# Substitutions in a nanobody against a DUF4332 domain-containing protein

The target is a DUF4332 domain-containing protein from Actinomycetota.

Target sequence: MPSIEAIEDIGSRHQARLKAADLGSCQNLLTAGATRRGRRVISETVGVAESRVLEWVNKADLMRIRGVSTQYSALLEAVGVDSIRKLRRSRLAQLHQALLDANDSRRNPLVQRLPSHGQIKGWIGQAKRLPQLVK

Starting nanobody, numbered sequentially rather than by an antibody scheme: QWQLVESGGGLVQAGGSLRLSCTASGFTISTYIMGWYRQTAGNEREWVALINPSGDPAYADSVKGRFTISRDNAKNTVYLQMNSLKPEDTAVYYCTAREPRGAIYIALYWGQGTPVTVSS

In silico complex, binder last:
């Protein structure tokens, strides 16, 4: 799993705090923040709200999907798919069109190559097969 | 048996400096995430600084550039060097120790606190 730098919502200030708490990887952040009790401890350690920690943990959880690069993760976030739960509930045709529209509507596209229909189908399939970790 | 003991607090003029120390007993800090929090009367504890076992530090915005956290594993001690102190830095300062997986297992240790007063 990648570093927390793959999560666009985590600014450089918060990245430093997470790194200082040995939560600089998505795996460590997900493992530590899988439970509400764990998220409370992270919140106290780095000085941010528990709701903010949950947002980060959900995005780290999304990084369990093979083939979701940093650029593709940013595109998914742009259409509101920022957790495994949302990805698993996504309808393939609707998600594919939403990603196309979001990338093409930008002056500077988030990705150079849109994900194929087959790639997105694979992401949704993985999201449906993966065990639920975040409680 | 497990203790964190802070020292070095006191009264100081605005613009001055203090160095707080926190010595652990009953465990070694070498693999722990060490930190400092502070609390003013009637308020929740405020995070100040962290340092991981590799020596990577992080600071609250209100103290960044003025405070420095460091660790000396040989002395089992963590420090907070506080420079350019302001009256709003007046608080009781608490040392913390957390296992690297403490978020999973809730192994958080707190010191008793050391008071710091910064007069204008």
């Amino acid at each position: 799993m990648p570093s927390i730098e793959a999560i666009e919502d985590i600014g450089s200030r918060h990245q430093a705090r997470l790194k200082a708490a040995d939560l600089g990887s998505c795996q460590n952040l997900l493992t530590a923040g899988a439970t509400r009790r764990g998220r409370r401890v992270i919140s106290e350690t780095v000085g941010v709200a528990e709701s903010r920690v949950l947002e980060w943990v959900n995005k780290a959880d999304l990084m369990r999907i093979r083939g979701v690069s940093t650029q593709y993760s940013a595109l998914l976030e742009a259409v509101g798919v920022d957790s495994i739960r949302k990805l698993r509930r996504s309808r393939l045709a609707q998600l594919h069109q939403a990603l196309l529209d979001a990338n093409d509507s930008r002056r500077n596209p988030l990705v150079q190559r849109l994900p194929s229909h087959g790639q997105i189908k694979g992401w949704i399939g993985q999201a449906k097969r993966l065990p639920q970790l975040v409680k | 048996q497990w203790q964190l003991v802070e020292s070095g607090g006191g009264l100081v003029q605005a613009g001055g400096s203090l160095r707080l120390s926190c010595t652990a007993s009953g465990f070694t800090i070498s693999t722990y995430i060490m930190g400092w929090y502070r609390q003013t009367a009637g308020n929740e504890r405020e995070w100040v600084a962290l340092i991981n076992p590799s020596g990577d530090p992080a600071y609250a915005d209100s103290v960044k550039g003025r405070f420095t956290i460091s660790r000396d594993n040989a002395k089992n001690t963590v420090y907070l060097q506080m420079n350019s102190l302001k009256p709003e830095d007046t608080a009781v300062y608490y040392c913390t120790a957390r296992e690297p997986r403490g978020a999973i297992y809730i192994a958080l240790y707190w010191g008793q606190g050391t008071p710091v007063t910064v007069s204008s």

All structures and outcomes are computed rather than measured, with each effect coming from a comparison of predicted interfaces.

## 1. N52I and I104Y

With N52I and I104Y together, computed binding goes down. In the starting design, Asn52 in the binder's CDR2 hydrogen-bonds to target Asp22 and the backbone of Lys19, and its own backbone bonds to that of target Ala20. Binder Ile104, in CDR3, only grazes target Thr31 and Ala32.

The variant has no reliable pose, so its contacts are unknown. An isoleucine side chain cannot form hydrogen bonds, which may explain the decline, but the two substitutions are not separated.

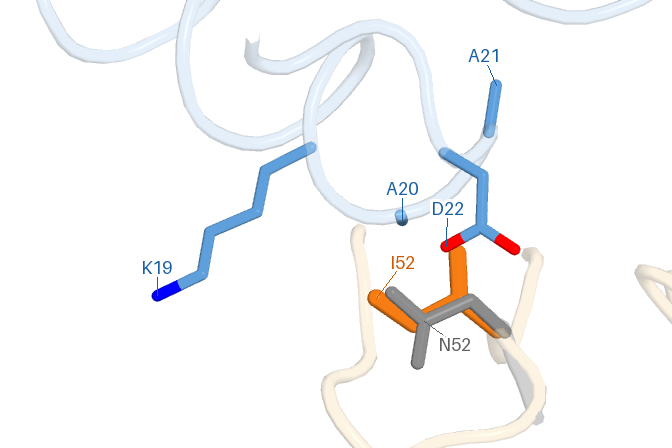
N52I laid onto the earlier pose, with the old side chain gray, the new one orange and target Lys19, Ala20, Ala21 and Asp22 blue. Only one of the repeated predictions is pictured each time, with dashes for its possible hydrogen bonds; some don't hold up in repeat predictions, and the text doesn't count them.

## 2. I33H

I33H makes a far poorer predicted binder. Ile33, in CDR1, rests against target Ala21, whereas the histidine variant cannot be placed with confidence. The methyl group of alanine offers a polar ring nothing to bond with, so an aliphatic partner probably suits it better.

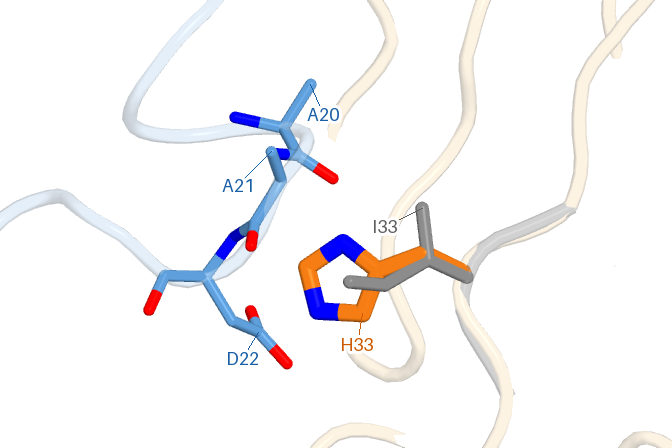
I33H laid onto the earlier pose, beside target Ala20, Ala21 and Asp22.

## 3. P53R

Computed binding goes down with P53R. Pro53, in CDR2, only brushes target Asp22. Arginine could in principle pair with that carboxylate, but no dependable pose emerges. So light a contact does not explain the loss; proline may matter more for the shape of the loop.

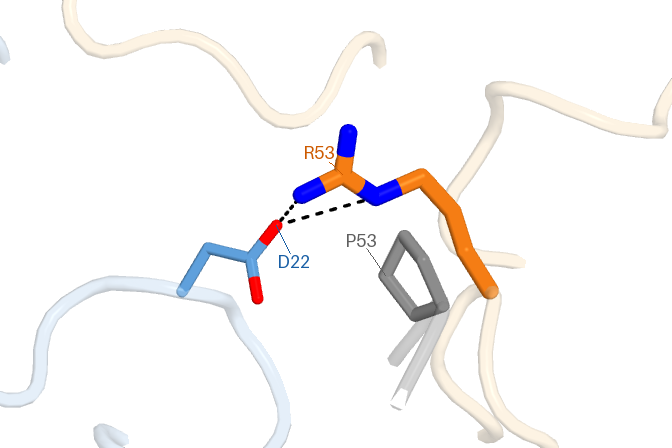
P53R beside target Asp22.

## 4. A58V

A58V sends computed binding sharply down. Ala58, in CDR2, lies against Ala16 and Arg17 on a target helix, and with valine the binder's placement becomes uncertain. The likely reading is a close fit with room for a methyl group but not for a branched side chain.

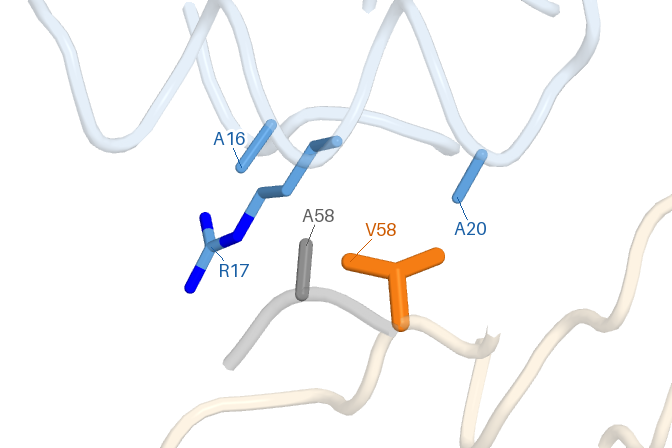
A58V with target Ala16, Arg17 and Ala20.

## 5. P53Y

The P53Y variant is a much poorer predicted binder. It gives up the proline's glancing contact with target Asp22 and has no trustworthy pose. Arginine and tyrosine differ in chemistry, yet both add bulk and release proline's backbone constraint, and either effect could disturb the neighboring binder Asn52.

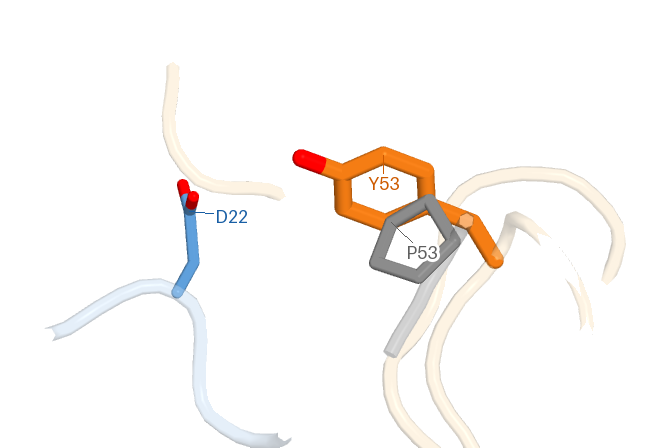
P53Y next to target Asp22.

## 6. I33Y and D56S

Combining I33Y with D56S takes computed binding far down. Binder Ile33 meets target Ala21, while Asp56 in CDR2 lies against the oppositely charged target Lys19. The new contacts cannot be read reliably. A ring at position 33 may fit badly, as step 2 suggests, but losing the acid could also contribute.

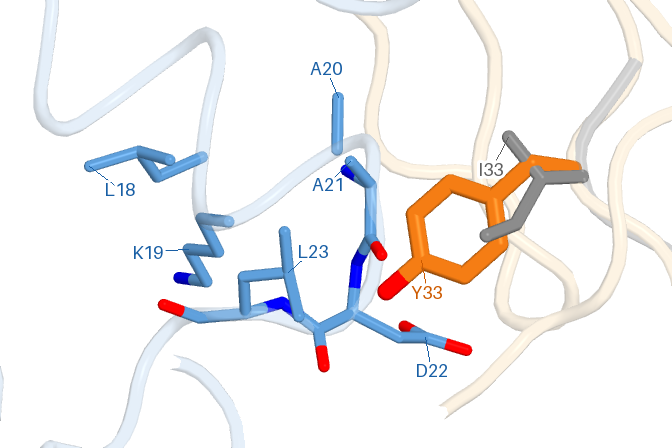
I33Y laid onto the earlier pose, along target Leu18 through Leu23.

## 7. N52L and A103V

N52L with A103V yields a far poorer predicted binder. Ala103, in CDR3, has no consistent target contact at this stage, whereas binder Asn52 bonds to target Lys19, Ala20 and Asp22. The variant's pose is unresolved. As in step 1, removing the amide is a plausible cause, though a second substitution again prevents a firm assignment. The starting design remains the running best.

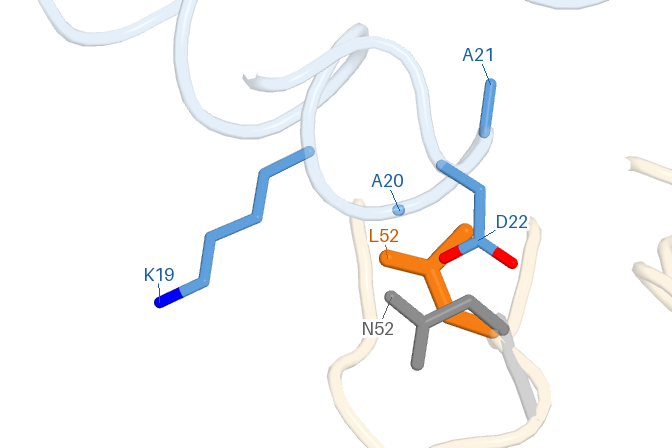
N52L laid onto the earlier pose, near target Lys19, Ala20, Ala21 and Asp22.

## 8. P100R

With P100R, computed binding goes up by a large margin. Pro100, in CDR3, hardly reaches Asp22 in a target loop. Arg100 lies against that residue and forms a salt bridge with it, suggesting that length and positive charge both suit the position.

Elsewhere in CDR3, Ala103 now meets target Asn28 and Thr31, and binder Tyr105 hydrogen-bonds to the backbone of target Ala21. In exchange, target Thr45 loses its backbone hydrogen bond with binder Tyr37 and its packing with binder Arg98. P100R is carried forward in the new running best.

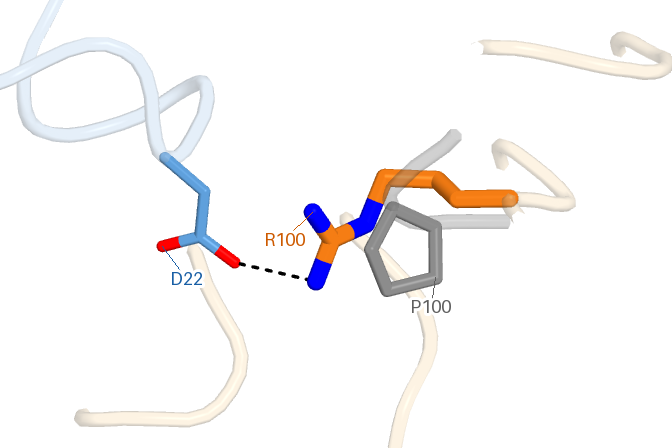
P100R and target Asp22, with the old binder laid onto the new pose.

## 9. P57A and A58Y

Computed binding goes down steeply when P57A and A58Y are added. Binder Pro57 skims target Ala16 and Ala20, and binder Ala58 sits against target Arg17. No credible pose is found for the variant. Tyrosine would aggravate the crowding inferred for valine in step 4, although removing the proline may also loosen CDR2.

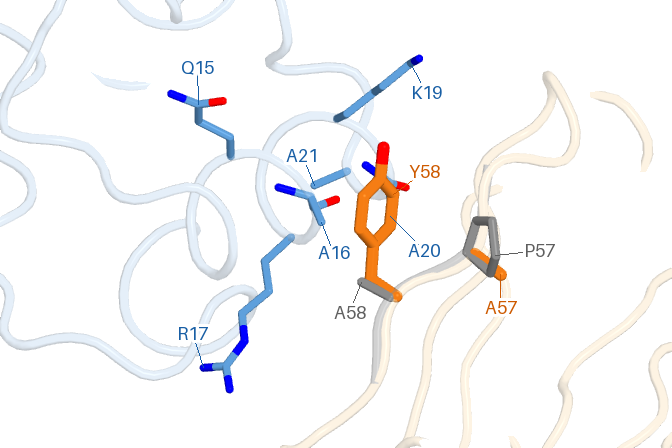
P57A and A58Y laid onto the earlier pose, with target residues including Ala16, Arg17 and Ala20.

## 10. I33H

I33H, now made alongside Arg100, again gives a much poorer predicted binder. Isoleucine still contacts target Ala21 in the running best, and histidine again leaves the pose uncertain. The added salt bridge apparently cannot make up for disturbing this nonpolar contact.

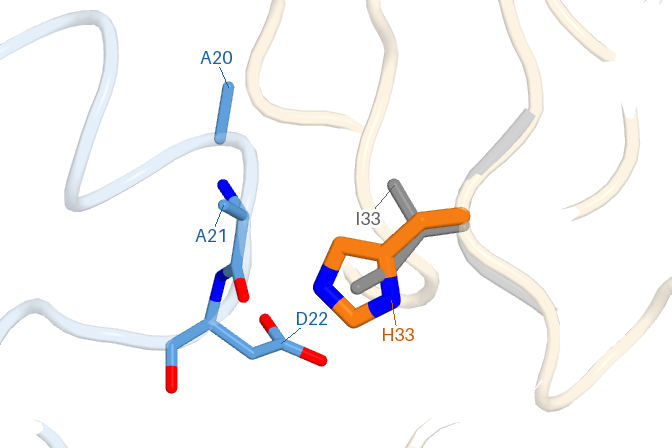
I33H overlaid on the earlier pose, with target Ala20, Ala21 and Asp22.

## 11. R100L and Y105I

Together, R100L and Y105I drive computed binding far down. Binder Leu100 loses the salt bridge to target Asp22 and merely grazes Ala21. Binder Ile105 keeps the tyrosine's contact with target Val41, but loses both the packing against Leu23 and the hydrogen bond to the Ala21 backbone. Binder Ala103 also parts from target Asn28. Lost charge pairing and reduced nonpolar coverage could each account for some of the drop.

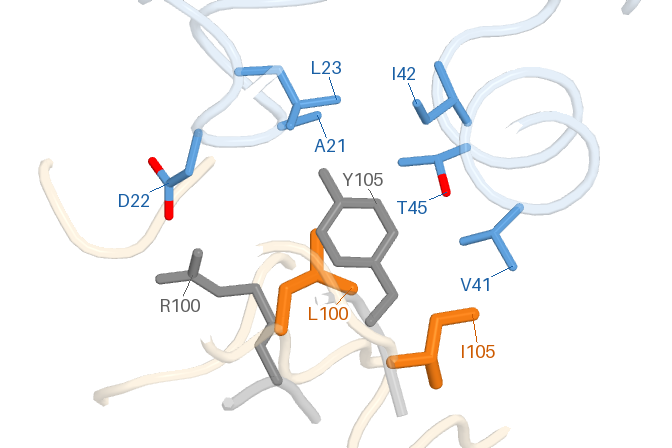
R100L and Y105I among target Ala21, Asp22, Leu23, Val41, Ile42 and Thr45.

## 12. N52D

N52D produces a far poorer predicted binder. Asn52 hydrogen-bonds to target Asp22 and the Lys19 backbone, while the aspartate variant has no reliable placement. Aspartate is nearly the same shape, but it lacks the amide's hydrogen-bond donor and would bring negative charge close to target Asp22. Isoleucine and leucine lack that donor too, so a need for it fits all three replacements.

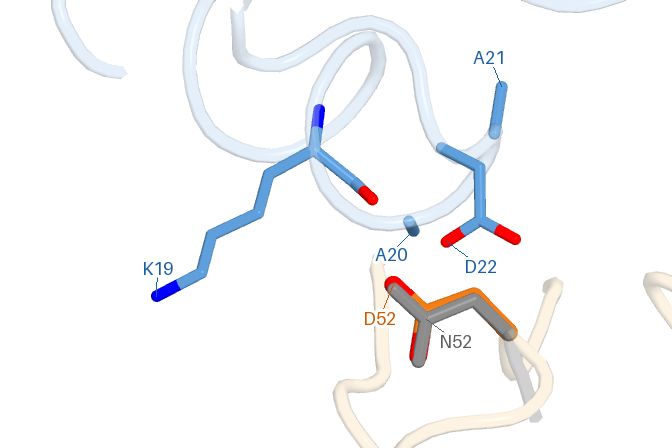
N52D laid onto the earlier pose, facing target Lys19, Ala20, Ala21 and Asp22.

## 13. L50F and P53A

Computed binding goes down heavily with L50F and P53A. In CDR2, Leu50 rests on target Thr45 and Pro53 lightly touches target Asp22; where their replacements sit is unclear. The larger ring could crowd the interface or alanine could relax the loop, and this step cannot distinguish the two.

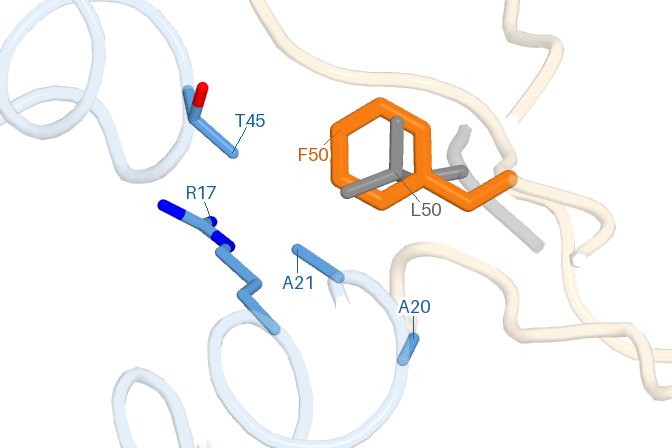
L50F with target Arg17, Ala20, Ala21 and Thr45.

## 14. L50F

L50F alone is also a much poorer predicted binder. Replacing the leucine that meets target Thr45 is enough to make the pose unreliable, so the drop in step 13 does not require P53A. Both leucine and phenylalanine are hydrophobic, which points to size or shape as the problem.

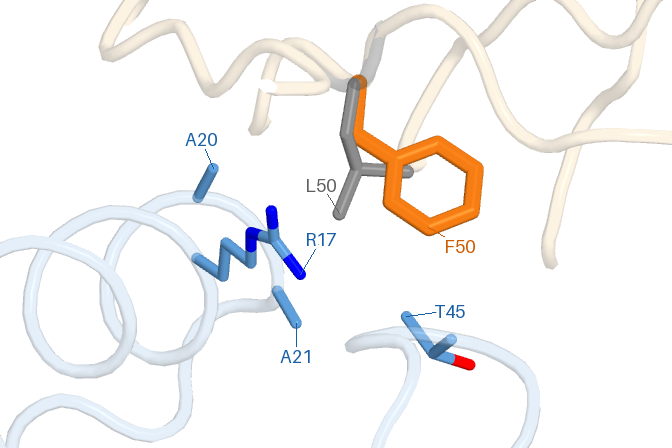
L50F laid onto the earlier pose, amid target Arg17, Ala20, Ala21 and Thr45.

## 15. Y105F and I106L

Y105F with I106L makes a better predicted binder. Without the hydroxyl, binder Phe105 gives up the hydrogen bond to target Ala21, but it stays against Leu23 and Val41 and gains a backbone hydrogen bond to target Arg37. Binder Leu106 brushes Arg37, where Ile106 had no steady contact. Binder Arg98 also ends up near Arg37, a potentially repulsive pairing.

A fully nonpolar ring may suit this hydrophobic patch better, though neither substitution can be credited alone. Both join P100R in the running best.

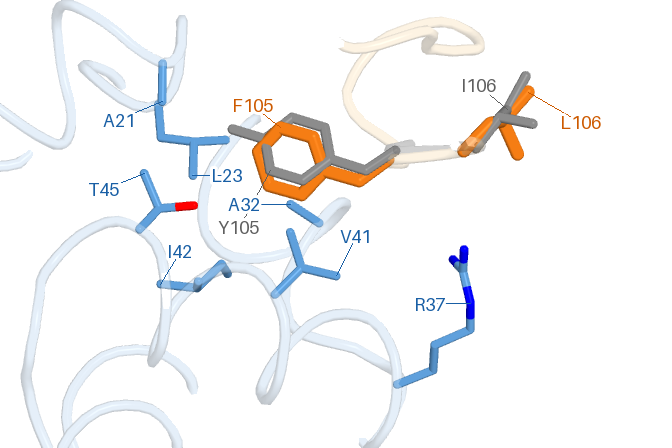
Y105F and I106L with target residues including Ala21, Leu23, Arg37 and Val41.

## 16. R98V

Computed binding goes up with R98V. Arg98, in CDR3, holds a positive charge close to target Arg37, whereas the neutral Val98 settles against target Thr45. Relief of repulsion is a reasonable explanation, perhaps helped by a closer framework fit.

Binder Tyr37 gains a hydrogen bond to the backbone of target Glu44, and binder Trp47 bonds to the backbone of target Thr45 and contacts Val46. Binder Ala103 loses target Asn28, and binder Phe105 loses its backbone bond to Arg37. R98V is kept in the running best.

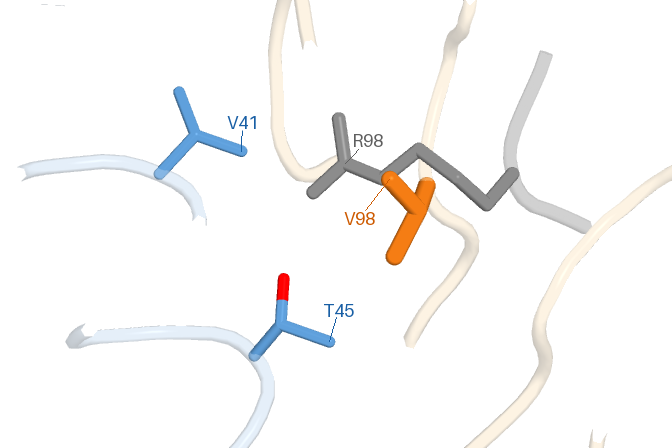
R98V beside target Val41 and Thr45.

## 17. I33W and F105Y

The pair I33W and F105Y gives a far poorer predicted binder. In the running best, Ile33 contacts target Ala21 and Asp22, and Phe105 nestles among target Ala21, Leu23, Ala32, Val41, Ile42 and Thr45. The variant cannot be positioned with confidence. Earlier designs hold a pose with Tyr105, while none does with a ring at position 33, so tryptophan is the likelier cause, although it is not tested alone.

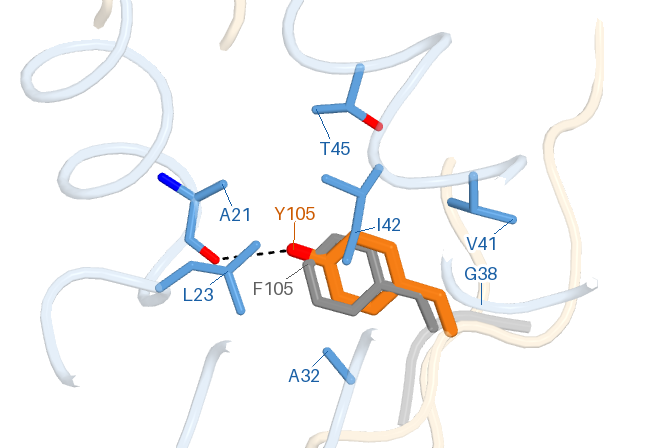
F105Y with target residues including Ala21, Leu23, Ala32, Val41 and Ile42.

## 18. V98T and A103G

V98T and A103G leave computed binding about the same. Binder Thr98 keeps valine's packing against target Thr45 and adds a hydrogen bond to it. Binder Gly103 only skims target Thr31 and Ala32, where alanine sat against Thr31.

Nearby, binder Ile33 gains target Thr45, and binder Leu50 trades target Ala21 for Val46. Binder Asn52 exchanges its bonds to the target backbone at Lys19 and Ala20 for a side-chain bond to the Ala20 backbone. The substitutions may each be neutral or may offset one another, and neither is carried forward.

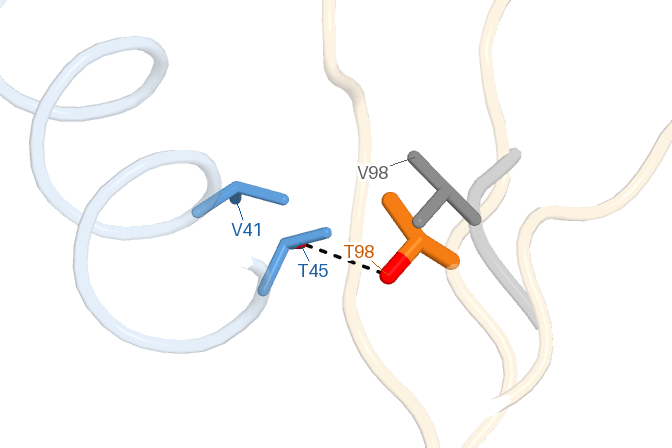
V98T next to target Val41 and Thr45.

## The overall best design

The best design comes from step 16 and carries R98V, P100R, Y105F and I106L, all in CDR3. It is a far better predicted binder than the start, and its interface is modelled with confidence.

Final sequence: QWQLVESGGGLVQAGGSLRLSCTASGFTISTYIMGWYRQTAGNEREWVALINPSGDPAYADSVKGRFTISRDNAKNTVYLQMNSLKPEDTAVYYCTAVERRGAIFLALYWGQGTPVTVSS

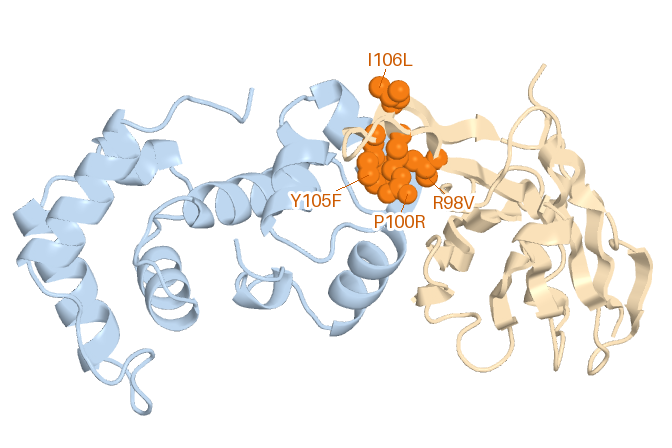
The whole final complex, with the target pale blue, the binder pale orange and the side chains that differ from the start as orange spheres.

## What this target wants from a binder

The predictions favor polar partners around target Asp22: an arginine at binder position 100 for the salt bridge, and an asparagine at 52 to bond with Asp22 and the nearby backbone. For the hydrophobic patch around target Leu23, Val41 and Ile42, they favor phenylalanine at binder position 105, introduced together with leucine at 106. At binder position 98, a compact, uncharged valine against target Thr45 is preferred to an arginine near target Arg37, and threonine does comparably when paired with Gly103.

The best design also keeps modest aliphatic side chains where the fit appears close: Ile33 on target Ala21, Leu50 on target Ala20, Ala21 and Thr45, and Ala58 on target Ala16 and Arg17. Framework Tyr37 and Trp47 bond to the target backbone at Glu44 and Thr45, and framework Asp61 pairs with target Arg13, though none of these is varied.

The predictions argue against rings at binder positions 33 and 50, extra bulk at 58, large replacements for Pro53, and acidic or nonpolar residues at 52.